User: My target is an SRPBCC family protein from Actinomycetes, possibly a single domain of it.

Target sequence: MITVEHVAAYPAAPEAVFAVLADLERHPDWQADVLSAHVDGPVRQDATVTQVRKVMGKRAEITLTVAELVPGERLVLRTAPGTRPGVTQRYTVTADGPGSRVEFRLELDGVPKLAEHLVRAQLGKQVPLLFDRLGALVAAR

Starting minibinder: SEEEKEEELEKLFNELQEINENADEMSDEERERKIEEIKRRMARVVGDGEELFEAMVLVLAFV

Folding the sequences together gives this model.
Amino acid sequence: MITVEHVAAYPAAPEAVFAVLADLERHPDWQADVLSAHVDGPVRQDATVTQVRKVMGKRAEITLTVAELVPGERLVLRTAPGTRPGVTQRYTVTADGPGSRVEFRLELDGVPKLAEHLVRAQLGKQVPLLFDRLGALVAAR
Amino acid sequence: SEEEKEEELEKLFNELQEINENADEMSDEERERKIEEIKRRMARVVGDGEELFEAMVLVLAFV
Repeated sequence: MITVEHVAAYPAAPEAVFAVLADLERHPDWQADVLSAHVDGPVRQDATVTQVRKVMGKRAEITLTVAELVPGERLVLRTAPGTRPGVTQRYTVTADGPGSRVEFRLELDGVPKLAEHLVRAQLGKQVPLLFDRLGALVAAR
Repeated sequence: SEEEKEEELEKLFNELQEINENADEMSDEERERKIEEIKRRMARVVGDGEELFEAMVLVLAFV
């Protein structure tokens, strides 16, 4: 299993940052490779989000479930069972003075061992850029 | 050798990343041809080249 972690700080209040994270249909606004996202009904534990992602010049449909939701504090998204590699995205938001601290943990299960270091290196480069984009989005509010 | 396999996989992953980044500037035919070549090279490095290819592509979709 591969784990990539990132920590970012934002001037915005934790509630404002978490609202953007938990608004799953707005993920295309800060996740550049997500073209669209749809949730049928309210965002809650066990809800599913269907994402269309751009990869290799094509569209790929990926289904995630809300594995954990603690309002204002924690969001965990996990790929549907049977997806290989399995992907888990863990967000934890805490107060940092008047601003916010976001801890992110990306977990991949089922990556061939021979490729693990390459995958970890790539994700380590890309994940911080994702949180830079989130910061810009939250700052524009 | 294990080192030789790792070096070839690094080249292949870098080539996939380049295709992913430049896909809008490539014809569908050129992109598919390059992908098929990468799959063949992956199969020479590992027993299940299709599994490796799919894992790497999924990773590129998640950032």

What is the site like?

Expert: The target offers a largely hydrophobic stretch from P112 to L123, with polar Q122 within it and Q126 just beyond. Another patch surrounds M56, with charged K54 and K58 nearby. The binder meets these surfaces with three helices and a short tail. All structures and outcomes here are computed predictions, unconfirmed by experiment. Each variant is compared with the reference, the best design so far.

User: What do I35L and V63Q do?

Expert: Computed binding goes up, and this variant becomes the reference. In helix 2, leucine keeps isoleucine's contact with target M56. At the tail, valine lies against target L123 and Q126, whereas glutamine keeps Q126 and hydrogen-bonds to Q122. An amide plausibly suits these polar neighbours, though neither mutation is isolated.

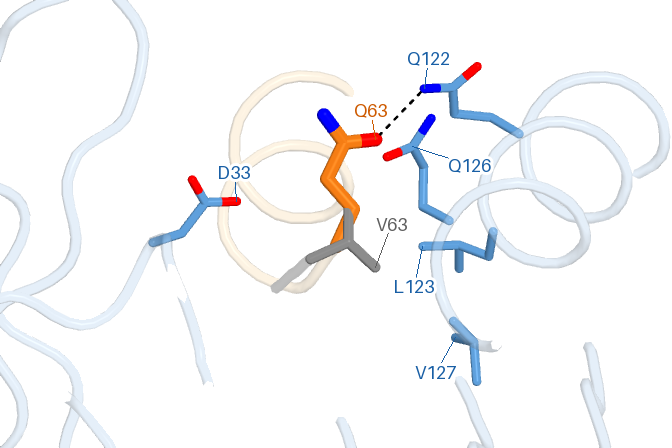
V63Q is shown with the old side chain gray, the new one orange, and target residues including Q122, L123 and Q126 blue. The close-ups each come from a single predicted structure, whose polar contacts are dashed; only those that persist from model to model count as bonds in the text.

User: What about K5Q and A55V?

Expert: The variant is inferior by the score. Binder Q5 sits closer to target L114 than lysine does, and valine in helix 3 adds target V111 to alanine's contact with P85. However, binder Q17 loses target Q122 and binder F62 loses target R53, which may offset those gains.

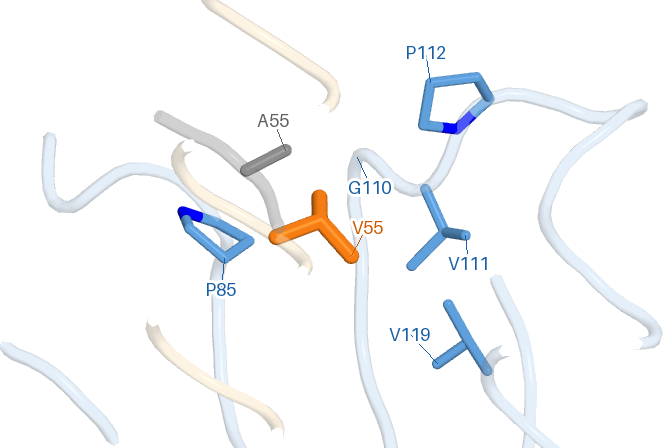
A55V is shown with target P85, V111 and P112.

User: And N20Y, A61N and Q63N?

Expert: Computed binding goes down. Positions 20 and 61 still touch target M56 and V55, respectively, but lose their hydrogen bonds to the M56 backbone and to R53. Binder N63 trades target Q122 and Q126 for A32, D33 and R133, apparently without compensating.

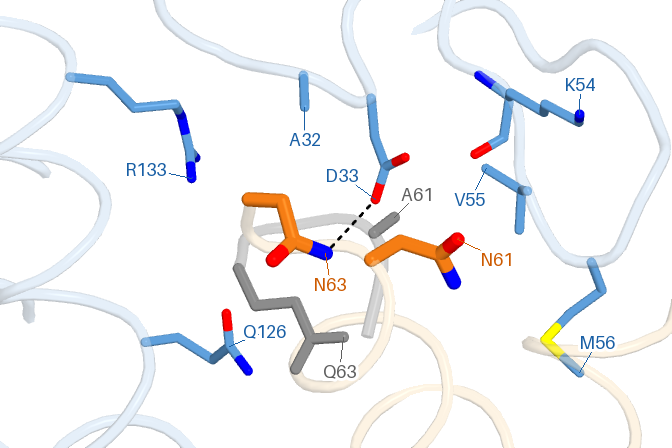
Q63N and A61N appear with target A32, D33, V55 and R133.

User: How about E2R with N20Y?

Expert: This pair is expected to reduce affinity greatly. Position 2 only grazes target L114 either way. Tyrosine exchanges asparagine's hydrogen bond to the target M56 backbone for one to D33, while binder E10 and Q17 lose target L118 and Q122. Both tyrosine variants fare poorly, so the ring may be too bulky here.

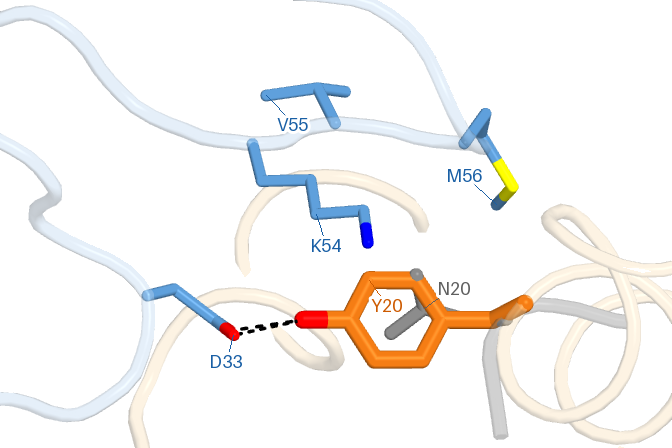
N20Y is shown beside target D33 and M56.

User: What happens with A23V and A55F?

Expert: Computed binding goes down sharply. Binder V23 adds target G57 to alanine's M56 contact, while position 55 leaves target P85 for P112. Binder D24 also loses its salt bridge to target K54. Either larger side chain could be disturbing the fit.

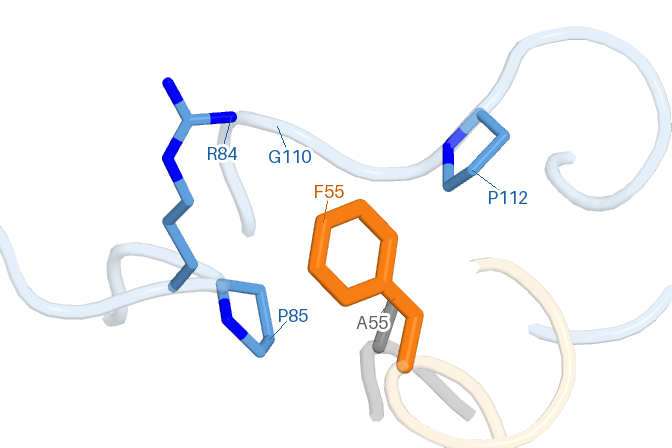
A55F appears with target P85 and P112.

User: And F13R, N20K and A55V?

Expert: The variant is superior by the score, and all three mutations carry forward. Arginine preserves phenylalanine's contacts with target L118 and Q122 and adds a hydrogen bond to Q122. Lysine gives up asparagine's hydrogen bond but still rests on target M56 and forms a salt bridge with D33. Valine keeps target P85. Long side chains with charged tips seem to suit these mixed surfaces, although the credit cannot be divided.

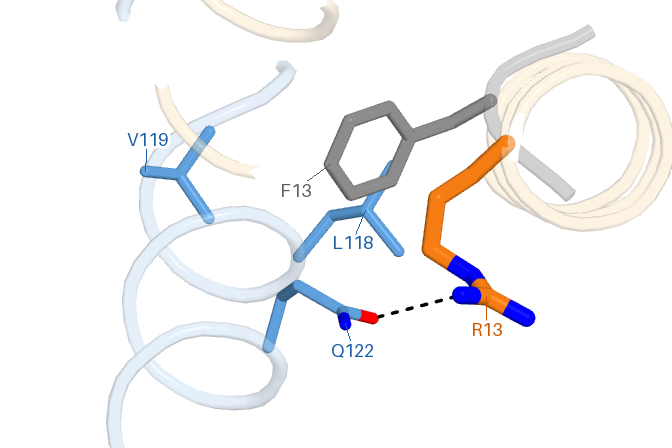
F13R is shown with target L118, V119 and Q122.

User: What do L9E and Q63G do?

Expert: They are expected to reduce affinity substantially. Position 9 leaves target L114 for L118 and a hydrogen bond to H117, and neighbouring helix 1 residues lose L114 too. Glycine retains the backbone bonds that binder Q63 now makes with target A32 and D33, but loses Q126. Lost packing at either end could be responsible.

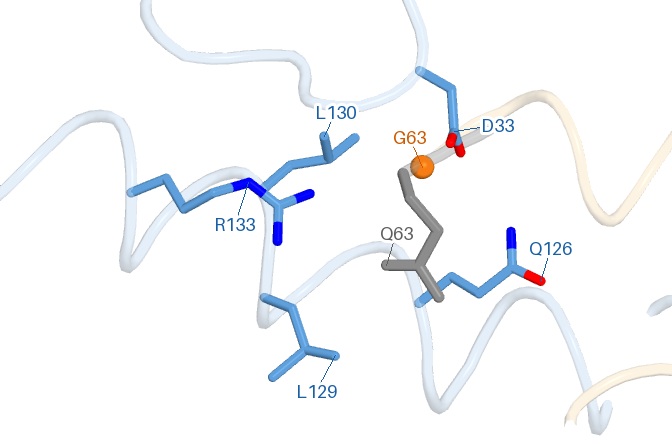
Q63G appears with target D33, Q126 and R133.

User: How do E2I and L35F fare?

Expert: Computed binding is about unchanged, so the reference stays. Position 2 draws away from target L114, and phenylalanine meets target M56 as leucine does. Position 35 seems to tolerate different hydrophobic shapes.

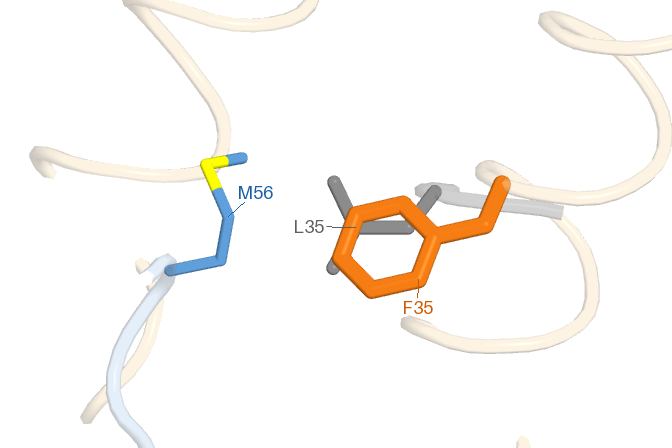
L35F is shown beside target M56.

User: What about E2A and V46K?

Expert: This variant is inferior by the score. Alanine only brushes target L114, and loop position 46 leaves L114 for a glancing contact with P112. A charged lysine may suit this nonpolar patch less well than valine.

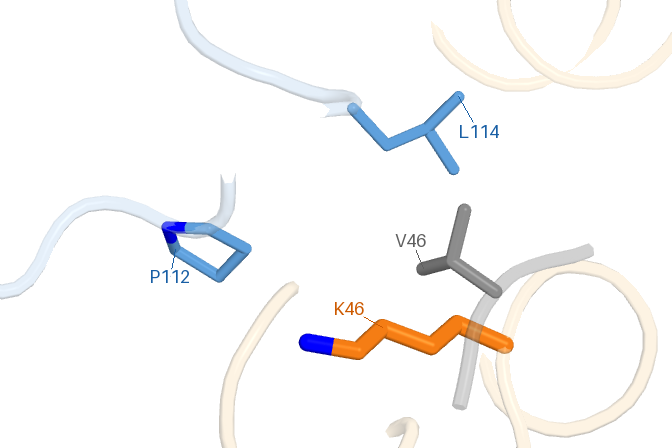
V46K appears with target P112 and L114.

User: And K20I with D24E?

Expert: Computed binding goes down steeply. Glutamate preserves aspartate's salt bridge with target K54. Isoleucine keeps target M56 but cannot pair with D33, making that lost charge pair a likely contributor.

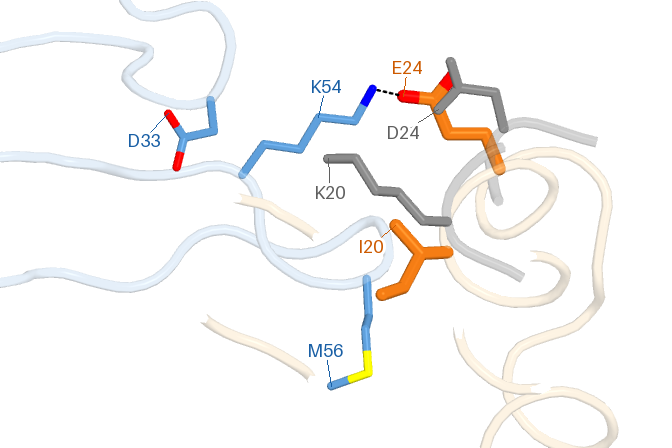
K20I and D24E are shown with target D33, K54 and M56.

User: What do L52I and M56F in the binder's third helix do?

Expert: They are expected to enhance affinity, and both enter the reference. Isoleucine retains leucine's contacts with target P112 and A115. The binder's methionine scarcely reaches target V119, whereas phenylalanine nestles against A115, L118 and V119. Fuller hydrophobic coverage is a plausible explanation, though the mutations come together.

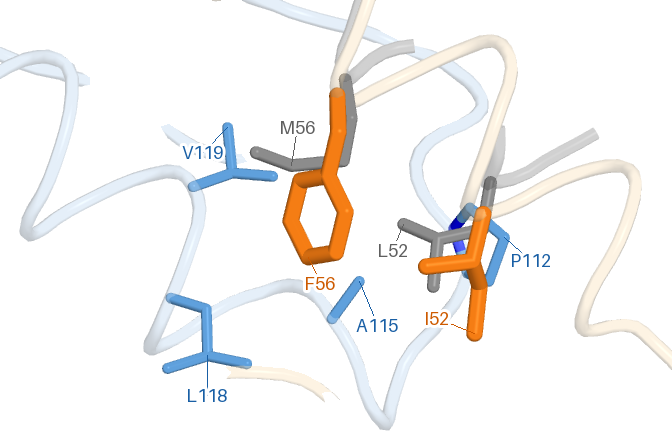
L52I and M56F appear with target P112, A115, L118 and V119.

User: How about E51A and L58A?

Expert: The variant is roughly level by the score and is not kept. Binder A51 loses glutamate's salt bridge to target R84, while A58 still touches target P85. Neither that bridge nor leucine's bulk appears essential.

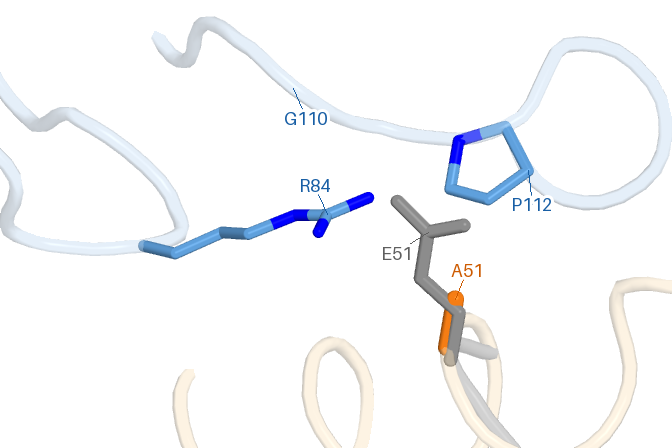
E51A is shown with target R84, G110 and P112.

User: And I52E, F56L and A61W?

Expert: Computed binding goes down severely. The binder cannot be placed reliably, so there are no new contacts to interpret. Possible causes are a charge beside target P112 and A115, less coverage of L118 and V119, or crowding near target V55.

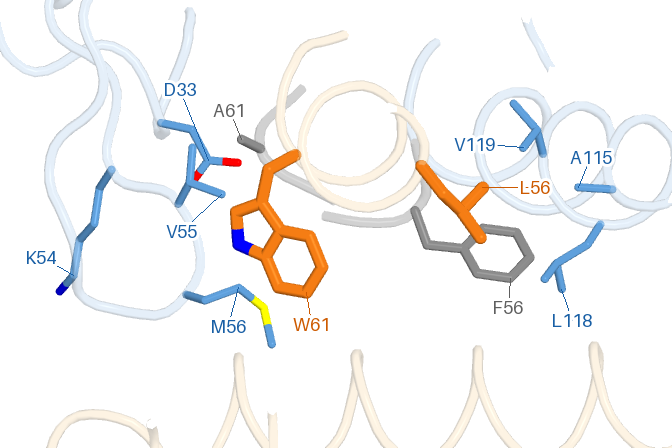
A61W and F56L appear with target V55, A115, L118 and V119.

User: What happens with R13Y and Q63M?

Expert: The variant is far inferior by the score. Tyrosine touches target L118 and Q122 without arginine's hydrogen bonds. Methionine stays against target Q126, but glutamine's bonds to Q126, A32 and D33 vanish. Packing alone seems a poor substitute for these polar links.

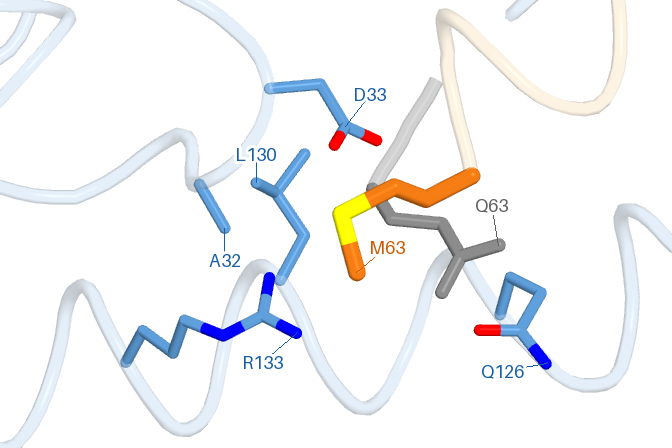
Q63M is shown with target A32, D33 and Q126.

User: What about E32D and A61S?

Expert: Computed binding holds about steady, and the reference stands. Aspartate keeps the salt bridge to target K58. Serine, small like alanine, keeps both the contact with target V55 and the backbone hydrogen bond to R53.

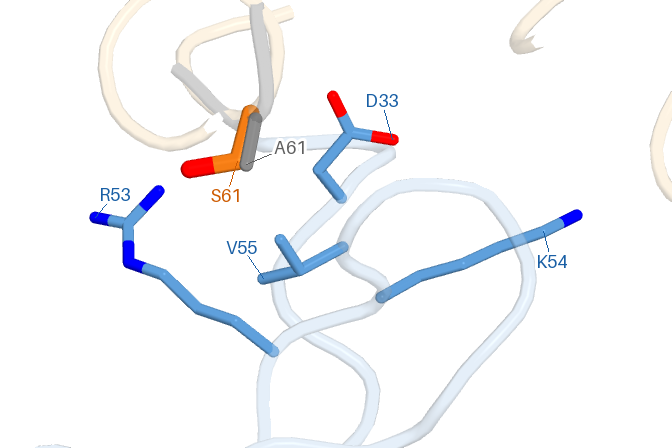
A61S appears with target R53 and V55.

User: And K20I with A61G?

Expert: These are expected to reduce affinity markedly. Isoleucine again loses the bridge to target D33, while glycine loses alanine's contacts with target R53 and V55. Both K20I variants suggest that lysine matters, though neither isolates it.

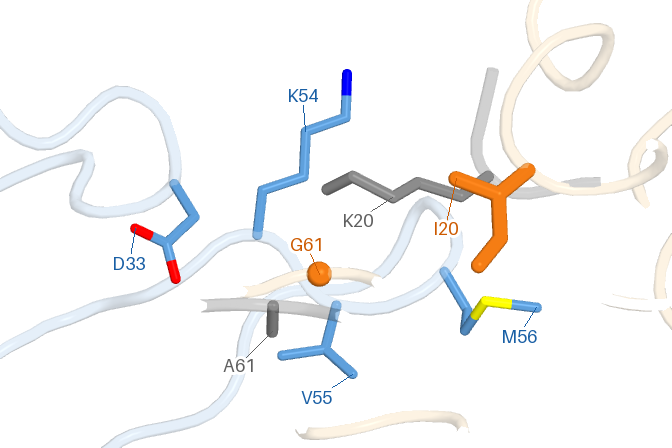
A61G and K20I are shown with target D33, V55 and M56.

User: Which design is best overall?

Expert: The one carrying F13R, N20K, I35L, L52I, A55V, M56F and V63Q. Its computed binding is far above the start's, and its interface is confidently predicted.

Final sequence: SEEEKEEELEKLRNELQEIKENADEMSDEERERKLEEIKRRMARVVGDGEEIFEVFVLVLAFQ

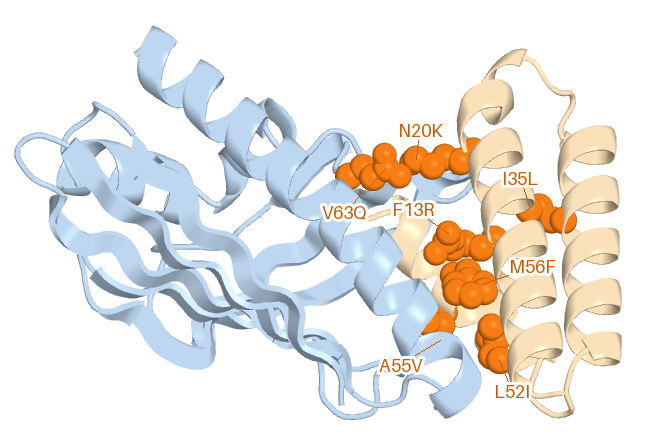
The final complex shows the target pale blue, the binder pale orange, and side chains that differ from the start as orange spheres.

User: What does this target want from a binder?

Expert: The predictions favor hydrophobic side chains at binder positions 9, 46, 52 and 56, especially phenylalanine at 56, covering the target from P112 to V119. Binder L16, I19, L35 and V57 similarly surround target M56.

Around that packing, they favor polar links: binder K20 to target D33, binder R13 to target Q122 and the L118 backbone, binder Q63 to target Q126, and an acid at 24 facing target K54. Position 61 suits alanine or serine, and position 55 a modest side chain such as valine.

They disfavor charge at 9, 46 or 52, aromatic bulk at 20, 55 or 61, isoleucine at 20, and glycine at 61 or 63. Because the mutations come in groups, each preference remains an inference.